The target is a DUF3969 family protein from Deinococcus pimensis.

Target sequence: MTENVRMTLDMDVKSNETVLLTLLLGLLDVVERGVVHVDDAERMLLHPFRNARLAALGVRPEVLELLEASFFLGDTWRLGDASFRSTLKQLREGALMCLTAESPAPLRVRLSVEGT

Starting nanobody binder, numbered sequentially rather than by an antibody scheme: EVQLVESGGGTVQPGGSLRLSCEVSGTTDGDYRAGWDRQAPGKQRELVATITFLGSKLYADSVKGRFAISRDKDKNTVYLEMNNLKPEDTAVYYCDVRYDVDDDFDYEKSWGQGTQVTVSS

Modelled complex:
Amino acid sequence: MTENVRMTLDMDVKSNETVLLTLLLGLLDVVERGVVHVDDAERMLLHPFRNARLAALGVRPEVLELLEASFFLGDTWRLGDASFRSTLKQLREGALMCLTAESPAPLRVRLSVEGT
Amino acid sequence: EVQLVESGGGTVQPGGSLRLSCEVSGTTDGDYRAGWDRQAPGKQRELVATITFLGSKLYADSVKGRFAISRDKDKNTVYLEMNNLKPEDTAVYYCDVRYDVDDDFDYEKSWGQGTQVTVSS
């Protein structure tokens, strides 16, 4: 039997947005540089979040739209380099705008690690 | 396990229209992202259209304005309406879905058997 390690982040909604946007920005950078293939990025973070659950938790609509658009990244890669690069730029700019629209506040995040 | 059945292909004259259907069965947890690919003889499979969980849509430039993807969640069916068909649209069209699996760090992809579309005089 393969063992998994579970890592859980407990955080309030504002911390959730900041952490998600930061992870997205990091992932976009490594995908752009060819360090992580877009298919693997989809498995890590860009696969469909259950946006209804995030909306119920109070995540801003603009963040939800950005996360949904990031799921197209693999599709835009299949459409060609120009489409892929344009989408990367738009996602990066959108994520930065979402982050800079908020005053920085201390993150309220707890990381838990357990075996599963 | 997800099963996909495509239908609606056929032979039409240039300028004609077809509506492809993809019936999705066996989904376990709700929403899925769906799309249509096509593969012409001697060419690589290419993305035609995709639709997300929330209904956002993406099209290849070659079909934009002529094709429309949609879905009916009540019938669990994805559609591709193809208008103003051209000979270069001749291909086998495949439906695909991506759906979340609760017990995994990934999601599954499933593909249908394909349906032939032929556009000829």

All structures and outcomes here are computed predictions, untested by experiment.

## Mutant 1

Q: The binder's R33, in CDR1, packs on target F71, hydrogen bonds to its backbone and forms a salt bridge with target D75. Its D106, in CDR3, pairs with target R43. What do R33->I and D106->Y do?

A: They are predicted to be neutral, and the starting design is kept. I33 lies against target F49 and F71, while Y106 rests on R43 and makes a backbone hydrogen bond to H47. New packing may offset the lost salt bridges.

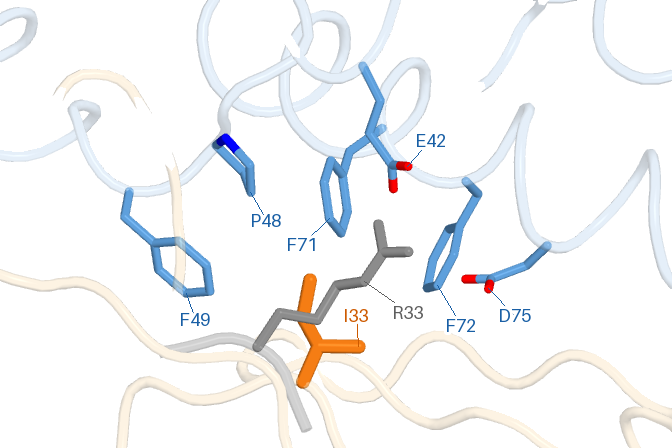
R33->I beside target F49, F71 and D75, with the old side chain gray, the new one orange and target residues blue. In every panel, a dashed line is a polar contact in that particular model; the discussion ignores those that don't recur across predictions.

## Mutant 2

Q: In CDR2, L58 lies against target F72, D75 and L79; in CDR3, F105 grazes target R43. How do L58->G and F105->Y fare?

A: The mutant is level by the score and is set aside. G58 keeps only a faint touch on target L79, and binder R33 and T52 lose hydrogen bonds. Y105 packs on target H47 and makes a backbone hydrogen bond to it, which may compensate.

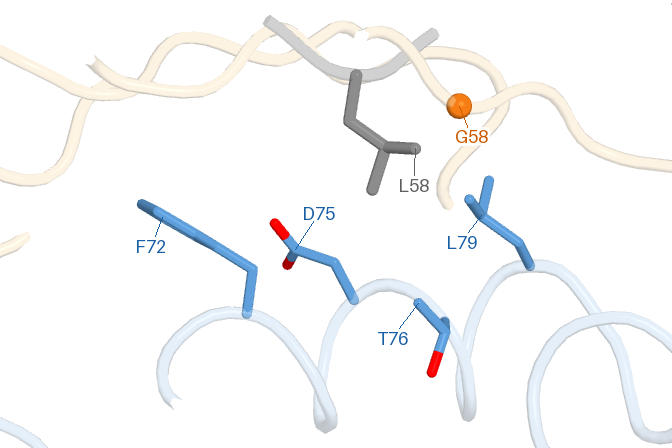
L58->G with target F72, D75, T76 and L79.

## Mutant 3

Q: Binder R33 holds target F71 and D75, and binder L58 covers target F72, D75 and L79. What follows from R33->Y with L58->D?

A: The pair is predicted to destabilize the complex severely and is dropped. No reliable pose emerges, so contacts cannot explain the result. One possibility is that D58 puts a negative charge near target D75 and nonpolar side chains just as the positive charge at binder position 33 disappears.

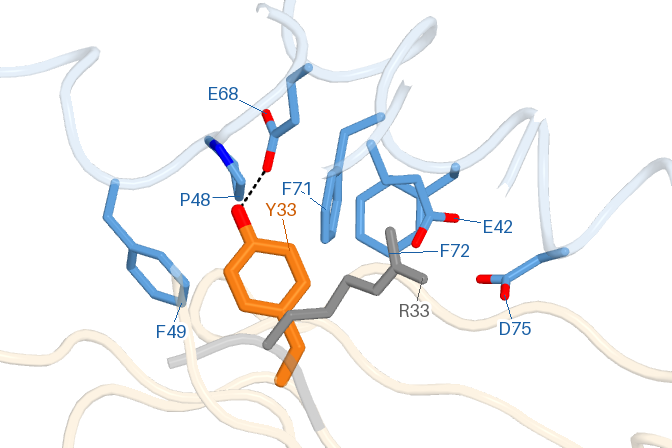
R33->Y with target F49, F71, F72 and D75.

## Mutant 4

Q: CDR2's T52 hydrogen bonds to target E68 and packs on E68 and F72, while binder D106 pairs with target R43. What about T52->H and D106->E?

A: Predicted binding is about the same, so neither is kept. H52 sits against target F71 and F72 and hydrogen bonds to D75, apparently trading one acidic partner for another. The longer E106 only brushes target R43 and H47, despite keeping its charge.

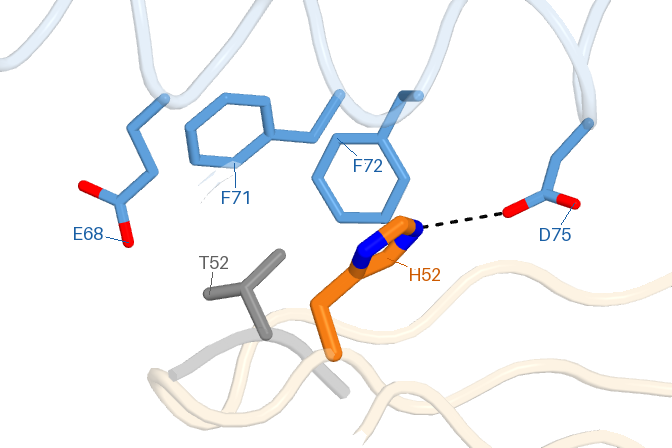
T52->H with target E68, F71, F72 and D75.

## Mutant 5

Q: Binder R33 contacts target F71 and D75. CDR3's Y107 hydrogen bonds to target E42 and packs on H47 and P48. How does R33->Y do alongside Y107->V?

A: In silico it ties with the starting design, which stays. Y33 packs on target P48, F49 and F71, and V107 on H47 and F49, so nonpolar contacts seem to replace polar ones. Tyrosine can fit at 33, which points to L58->D, or the combination, as the trouble in mutant 3.

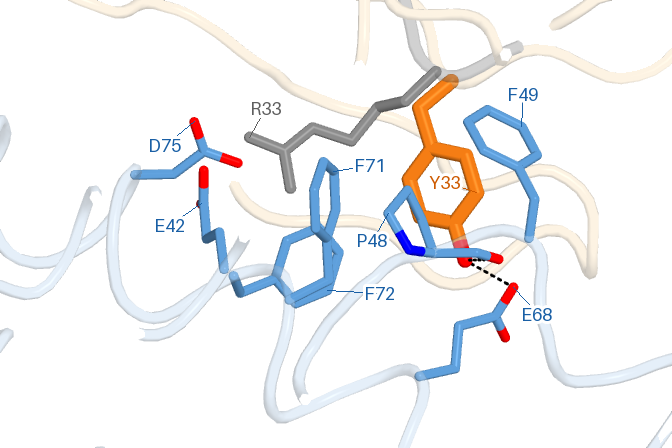
R33->Y with target P48, F49, F71 and D75.

## Mutant 6

Q: Binder R33 meets target F71 and D75, L58 meets target F72, D75 and L79, and Y107 meets target E42, H47 and P48. What happens with R33->W, L58->V and Y107->G?

A: This mutant underperforms by a wide margin in silico and is discarded. The complex has no trustworthy pose to inspect. Adding bulk at one contact while trimming two others may be too much, but no single mutation can be blamed.

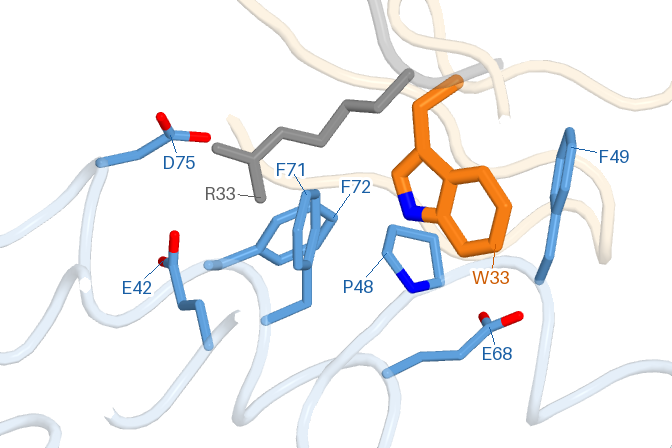
R33->W with target P48, F49, F71 and D75.

## Mutant 7

Q: CDR3's D100 skims target H47, binder R33 holds target F71 and D75, and binder Y107 bonds to target E42. What is the effect of R33->V, D100->Y and Y107->E?

A: The set is predicted to be neutral and is not adopted. V33 still touches target F71, and Y100 spreads across H47, P48, F49 and F71. That aromatic packing may balance the lost salt bridge and the likely repulsion between E107 and target E42.

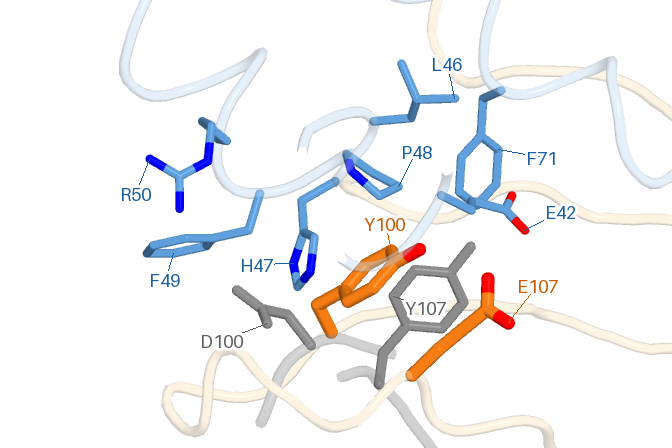
D100->Y and Y107->E with target E42, H47, P48, F49 and F71.

## Mutant 8

Q: CDR3's R98 forms salt bridges with target E42 and D75 but lies near the like-charged R78. Binder Y107 bonds to target E42. How do R98->M and Y107->F compare?

A: The score hardly moves, and the starting design remains. M98 lightly touches target E42 and F49, and F107 packs on R43. Relief of repulsion from target R78 may partly repay the lost polar contacts.

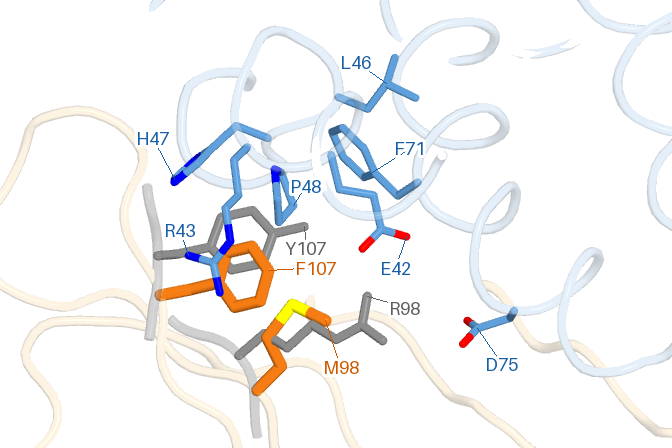
R98->M and Y107->F with target E42, R43, H47 and D75.

## Mutant 9

Q: Binder R33 holds target F71 and D75, CDR2's F53 packs on target P48, and CDR3's D104 has no lasting contact. What comes of R33->K, F53->P and D104->G?

A: The mutant is predicted to bind far better and becomes the best design so far. K33 and P53 preserve their predecessors' contacts. G104 makes a backbone hydrogen bond to target R50, binder D103 gains a salt bridge with target R53, and binder Y107 packs on target R43 with a backbone hydrogen bond. Glycine may let CDR3 settle against these arginines while proline stiffens CDR2, though the three effects cannot be separated.

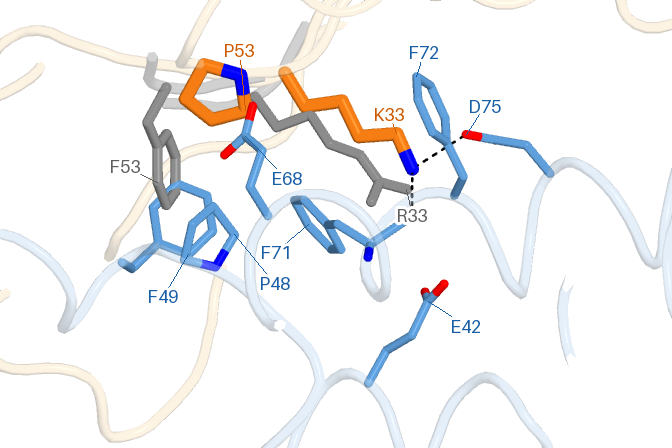
R33->K and F53->P with target P48, F49, F71 and D75.

## Mutant 10

Q: In CDR3 of this design, Y99 grazes target F49 and D100 packs on it. What do Y99->W and D100->S change?

A: They are predicted to be neutral and are left behind. W99 and S100 meet target F49 much as before, suggesting that this contact needs neither the charge at 100 nor a larger ring at 99.

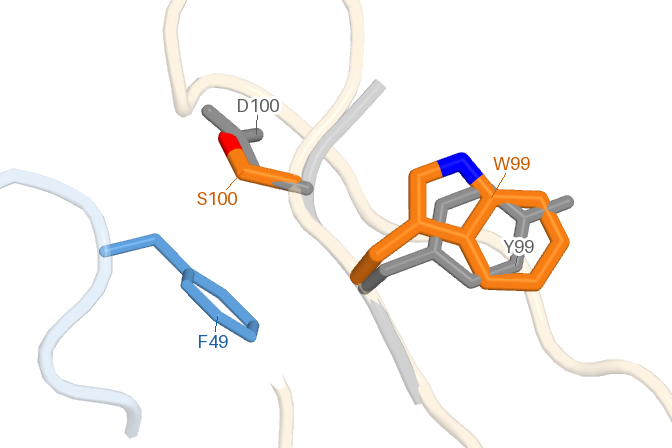
Y99->W and D100->S with target F49.

## Mutant 11

Q: Binder Y99 brushes target F49, while Y107 now packs on target R43, F49 and F71 and makes a backbone hydrogen bond to R43. How do Y99->D and Y107->E fare?

A: The mutant is inferior by the score and is dropped. Neither acid keeps a stable contact, and CDR3 loses its links to target R43, R50 and R53, despite new polar contacts elsewhere. Glutamate at 107 was tolerated in mutant 7, but there Y100 supplied a ring, and the tyrosine it replaced sat differently.

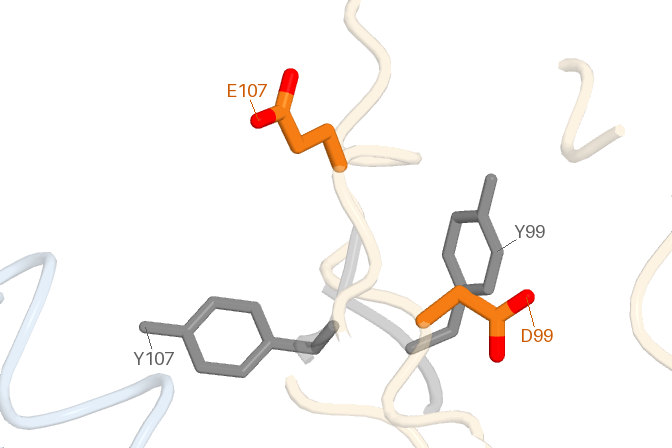
Y99->D and Y107->E, with the old binder laid onto the new pose and no target residue near enough to draw.

## Mutant 12

Q: Binder P53 rests on target P48, D103 pairs with target R53, and G104 makes a backbone hydrogen bond to target R50. What about P53->V, D103->Y and G104->I?

A: Together they are predicted to be deleterious, so none is kept. V53 shifts to target F49, while Y103 and I104 make no steady contact. Removing the acid and the flexible glycine plausibly releases this stretch of CDR3 from the arginines.

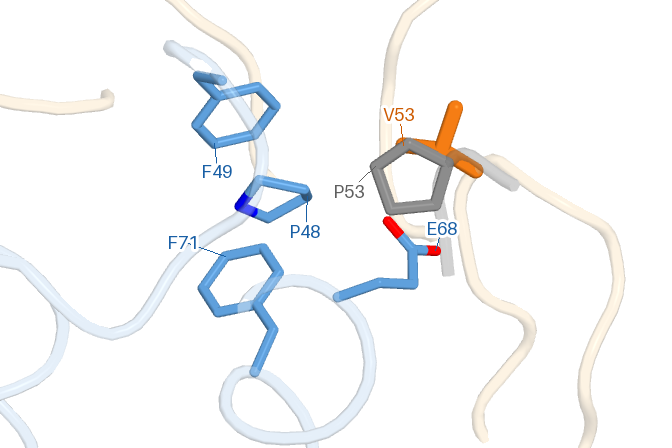
P53->V with target P48, F49, E68 and F71.

## Mutant 13

Q: Binder Y99 skims target F49, and Y107 lies against target R43, F49 and F71. What follows from Y99->R and Y107->D?

A: The mutant underperforms in silico and is set aside. R99 finds no lasting partner, and D107 only grazes target R43. As in mutant 11, lost ring packing at 107 is the likely cost, although both mutants also change 99.

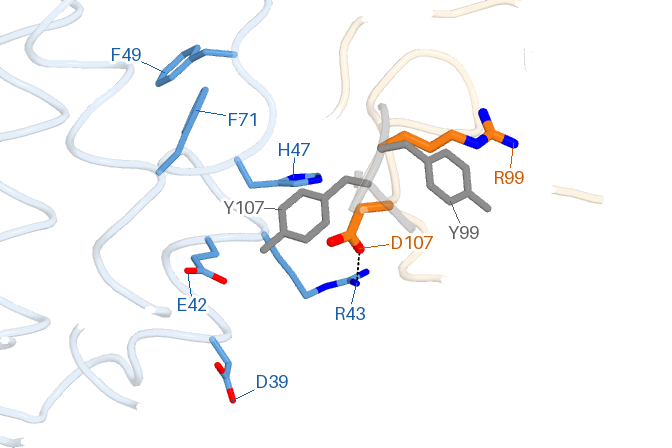
Y99->R and Y107->D with target E42, R43, F49 and F71.

## Mutant 14

Q: Binder K33 holds target F71 and D75, CDR2's G55 brushes target E68, and D103 pairs with target R53. What do K33->R, G55->Y and D103->E do?

A: They are predicted to destabilize the complex and are not retained. R33 keeps the salt bridge to target D75 but lets go of F71, Y55 has no steady partner, and E103 hardly reaches target R53. Binder Y107 also loses target F71. Side-chain shape may matter here as well as charge, though replacing the glycine could contribute.

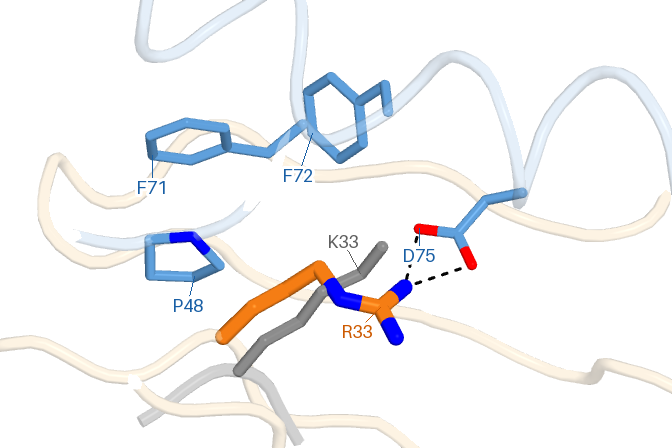
K33->R with target P48, F71, F72 and D75.

## Mutant 15

Q: CDR2's L54 packs on target E68 and makes a backbone hydrogen bond to it, and binder D100 lies against target F49. What is the result of L54->G and D100->P?

A: The mutant outperforms in silico and is now the best design so far. G54 retains the bond to target E68, and P100 still packs on F49. The backbone hydrogen bond to target R50 passes from binder G104 to F105. These similar contacts do not explain the gain; more favorable loop shapes might.

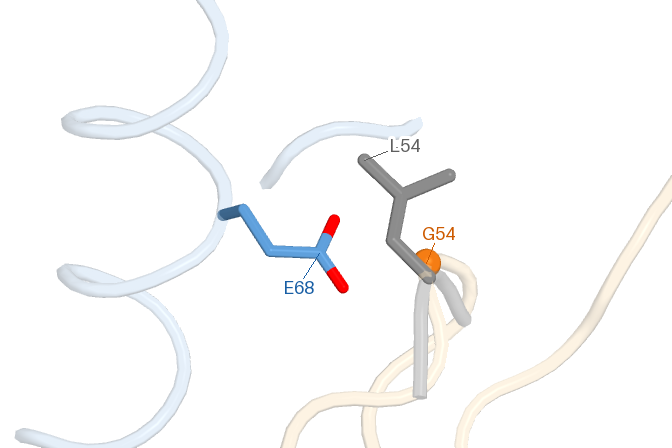
L54->G with target E68.

## Mutant 16

Q: CDR2's K57 just touches target F72, and binder F105 makes a backbone hydrogen bond to target R50. How do K57->T and F105->D fare?

A: This pair is predicted to be beneficial, and both mutations are carried forward. T57 remains peripheral, whereas D105 keeps the backbone bond and adds salt bridges with target R50 and R53. An acid facing these helix arginines is the likeliest explanation, although neither mutation is tested alone.

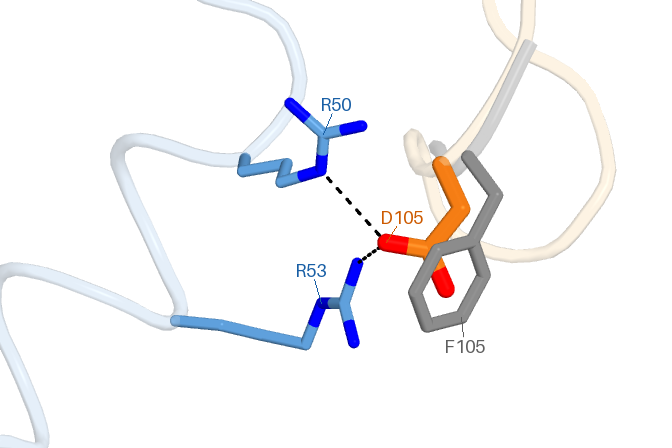
F105->D with target R50 and R53.

## Mutant 17

Q: Binder K33 bonds to target F71 and D75, and CDR2's T50 packs on target F72 and D75. What happens with K33->A and T50->Y?

A: Predicted binding is worse, and the best design so far stands. A33 keeps only packing on target F71, Y50 barely meets F72 and D75, and binder R98 swaps target E42 for D75. Earlier mutants tolerated an uncharged residue at 33, so alanine's small size or a poor fit of Y50 may add to the loss of lysine's bonds.

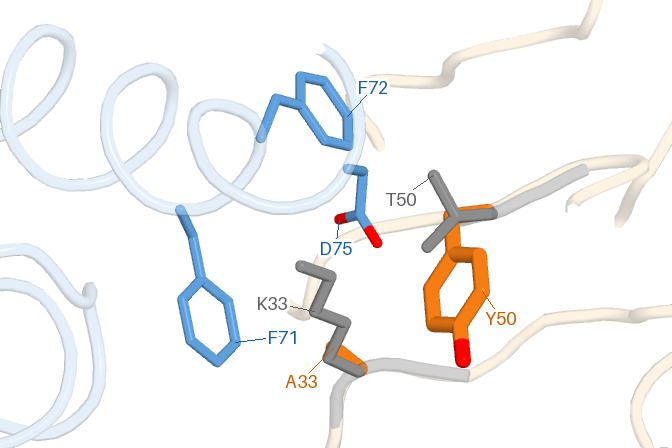
K33->A and T50->Y with target F71, F72 and D75.

## Mutant 18

Q: Binder R98 pairs with target E42 and packs on F71, and Y107 lies against target R43, H47, F49 and F71. What about R98->Q and Y107->F?

A: They are predicted to be neutral and are not adopted. Q98 keeps the packing on target F71 without the salt bridge, and F107 preserves the tyrosine's contacts while adding target E42. The ring at 107 seems to matter more than its hydroxyl.

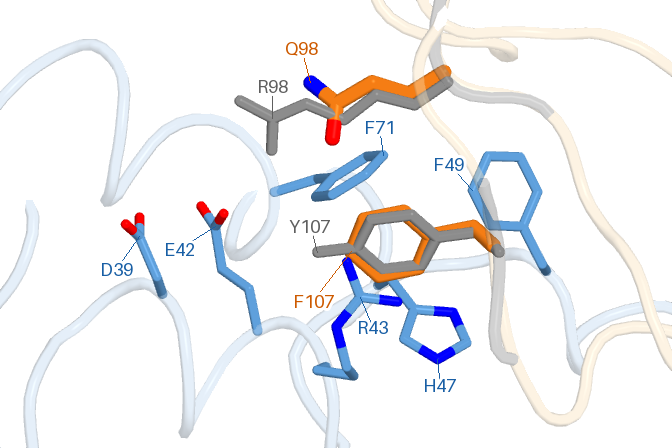
R98->Q and Y107->F with target E42, R43, H47, F49 and F71.

## The final design

The best design overall is mutant 16, which carries R33->K, F53->P, L54->G, K57->T, D100->P, D104->G and F105->D. It is far superior to the start by the score, and its interface is predicted with confidence.

Final binder sequence: EVQLVESGGGTVQPGGSLRLSCEVSGTTDGDYKAGWDRQAPGKQRELVATITPGGSTLYADSVKGRFAISRDKDKNTVYLEMNNLKPEDTAVYYCDVRYPVDDGDDYEKSWGQGTQVTVSS

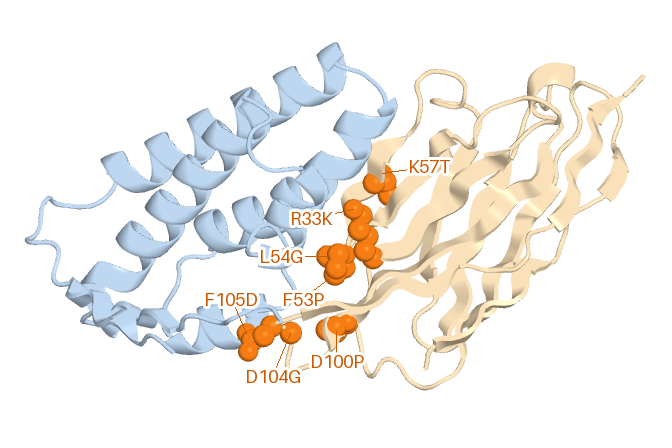
The whole final complex, with the target pale blue, the binder pale orange and side chains that differ from the start as orange spheres.

## What the target wants

The predictions favor nonpolar cover for the target's P48, F49, F71 and F72, with matching charges around them. Binder K33 links target F71 and D75, an aromatic ring at 107 spans target R43, H47, F49 and F71, and prolines at 53 and 100 pack on F49. Compact T50 and T52 sit on target F72, with L58 and framework L47 extending the cover to L79. Glycine suffices at 54, where the backbone bonds to target E68.

Acids suit the target's arginines: binder D105 meets R50 and R53, D106 meets R43, and framework D37 meets R78. Binder D103 also contacts target R53, and G104 may help shape that stretch. The charge at binder 98 appears dispensable.

In this design, the predictions argue against acids at 58 or 107, bulky residues at 50, 55, 103 or 104, and trimming K33 to alanine. Each of these comes from a combined mutant, so the individual penalties remain inferences.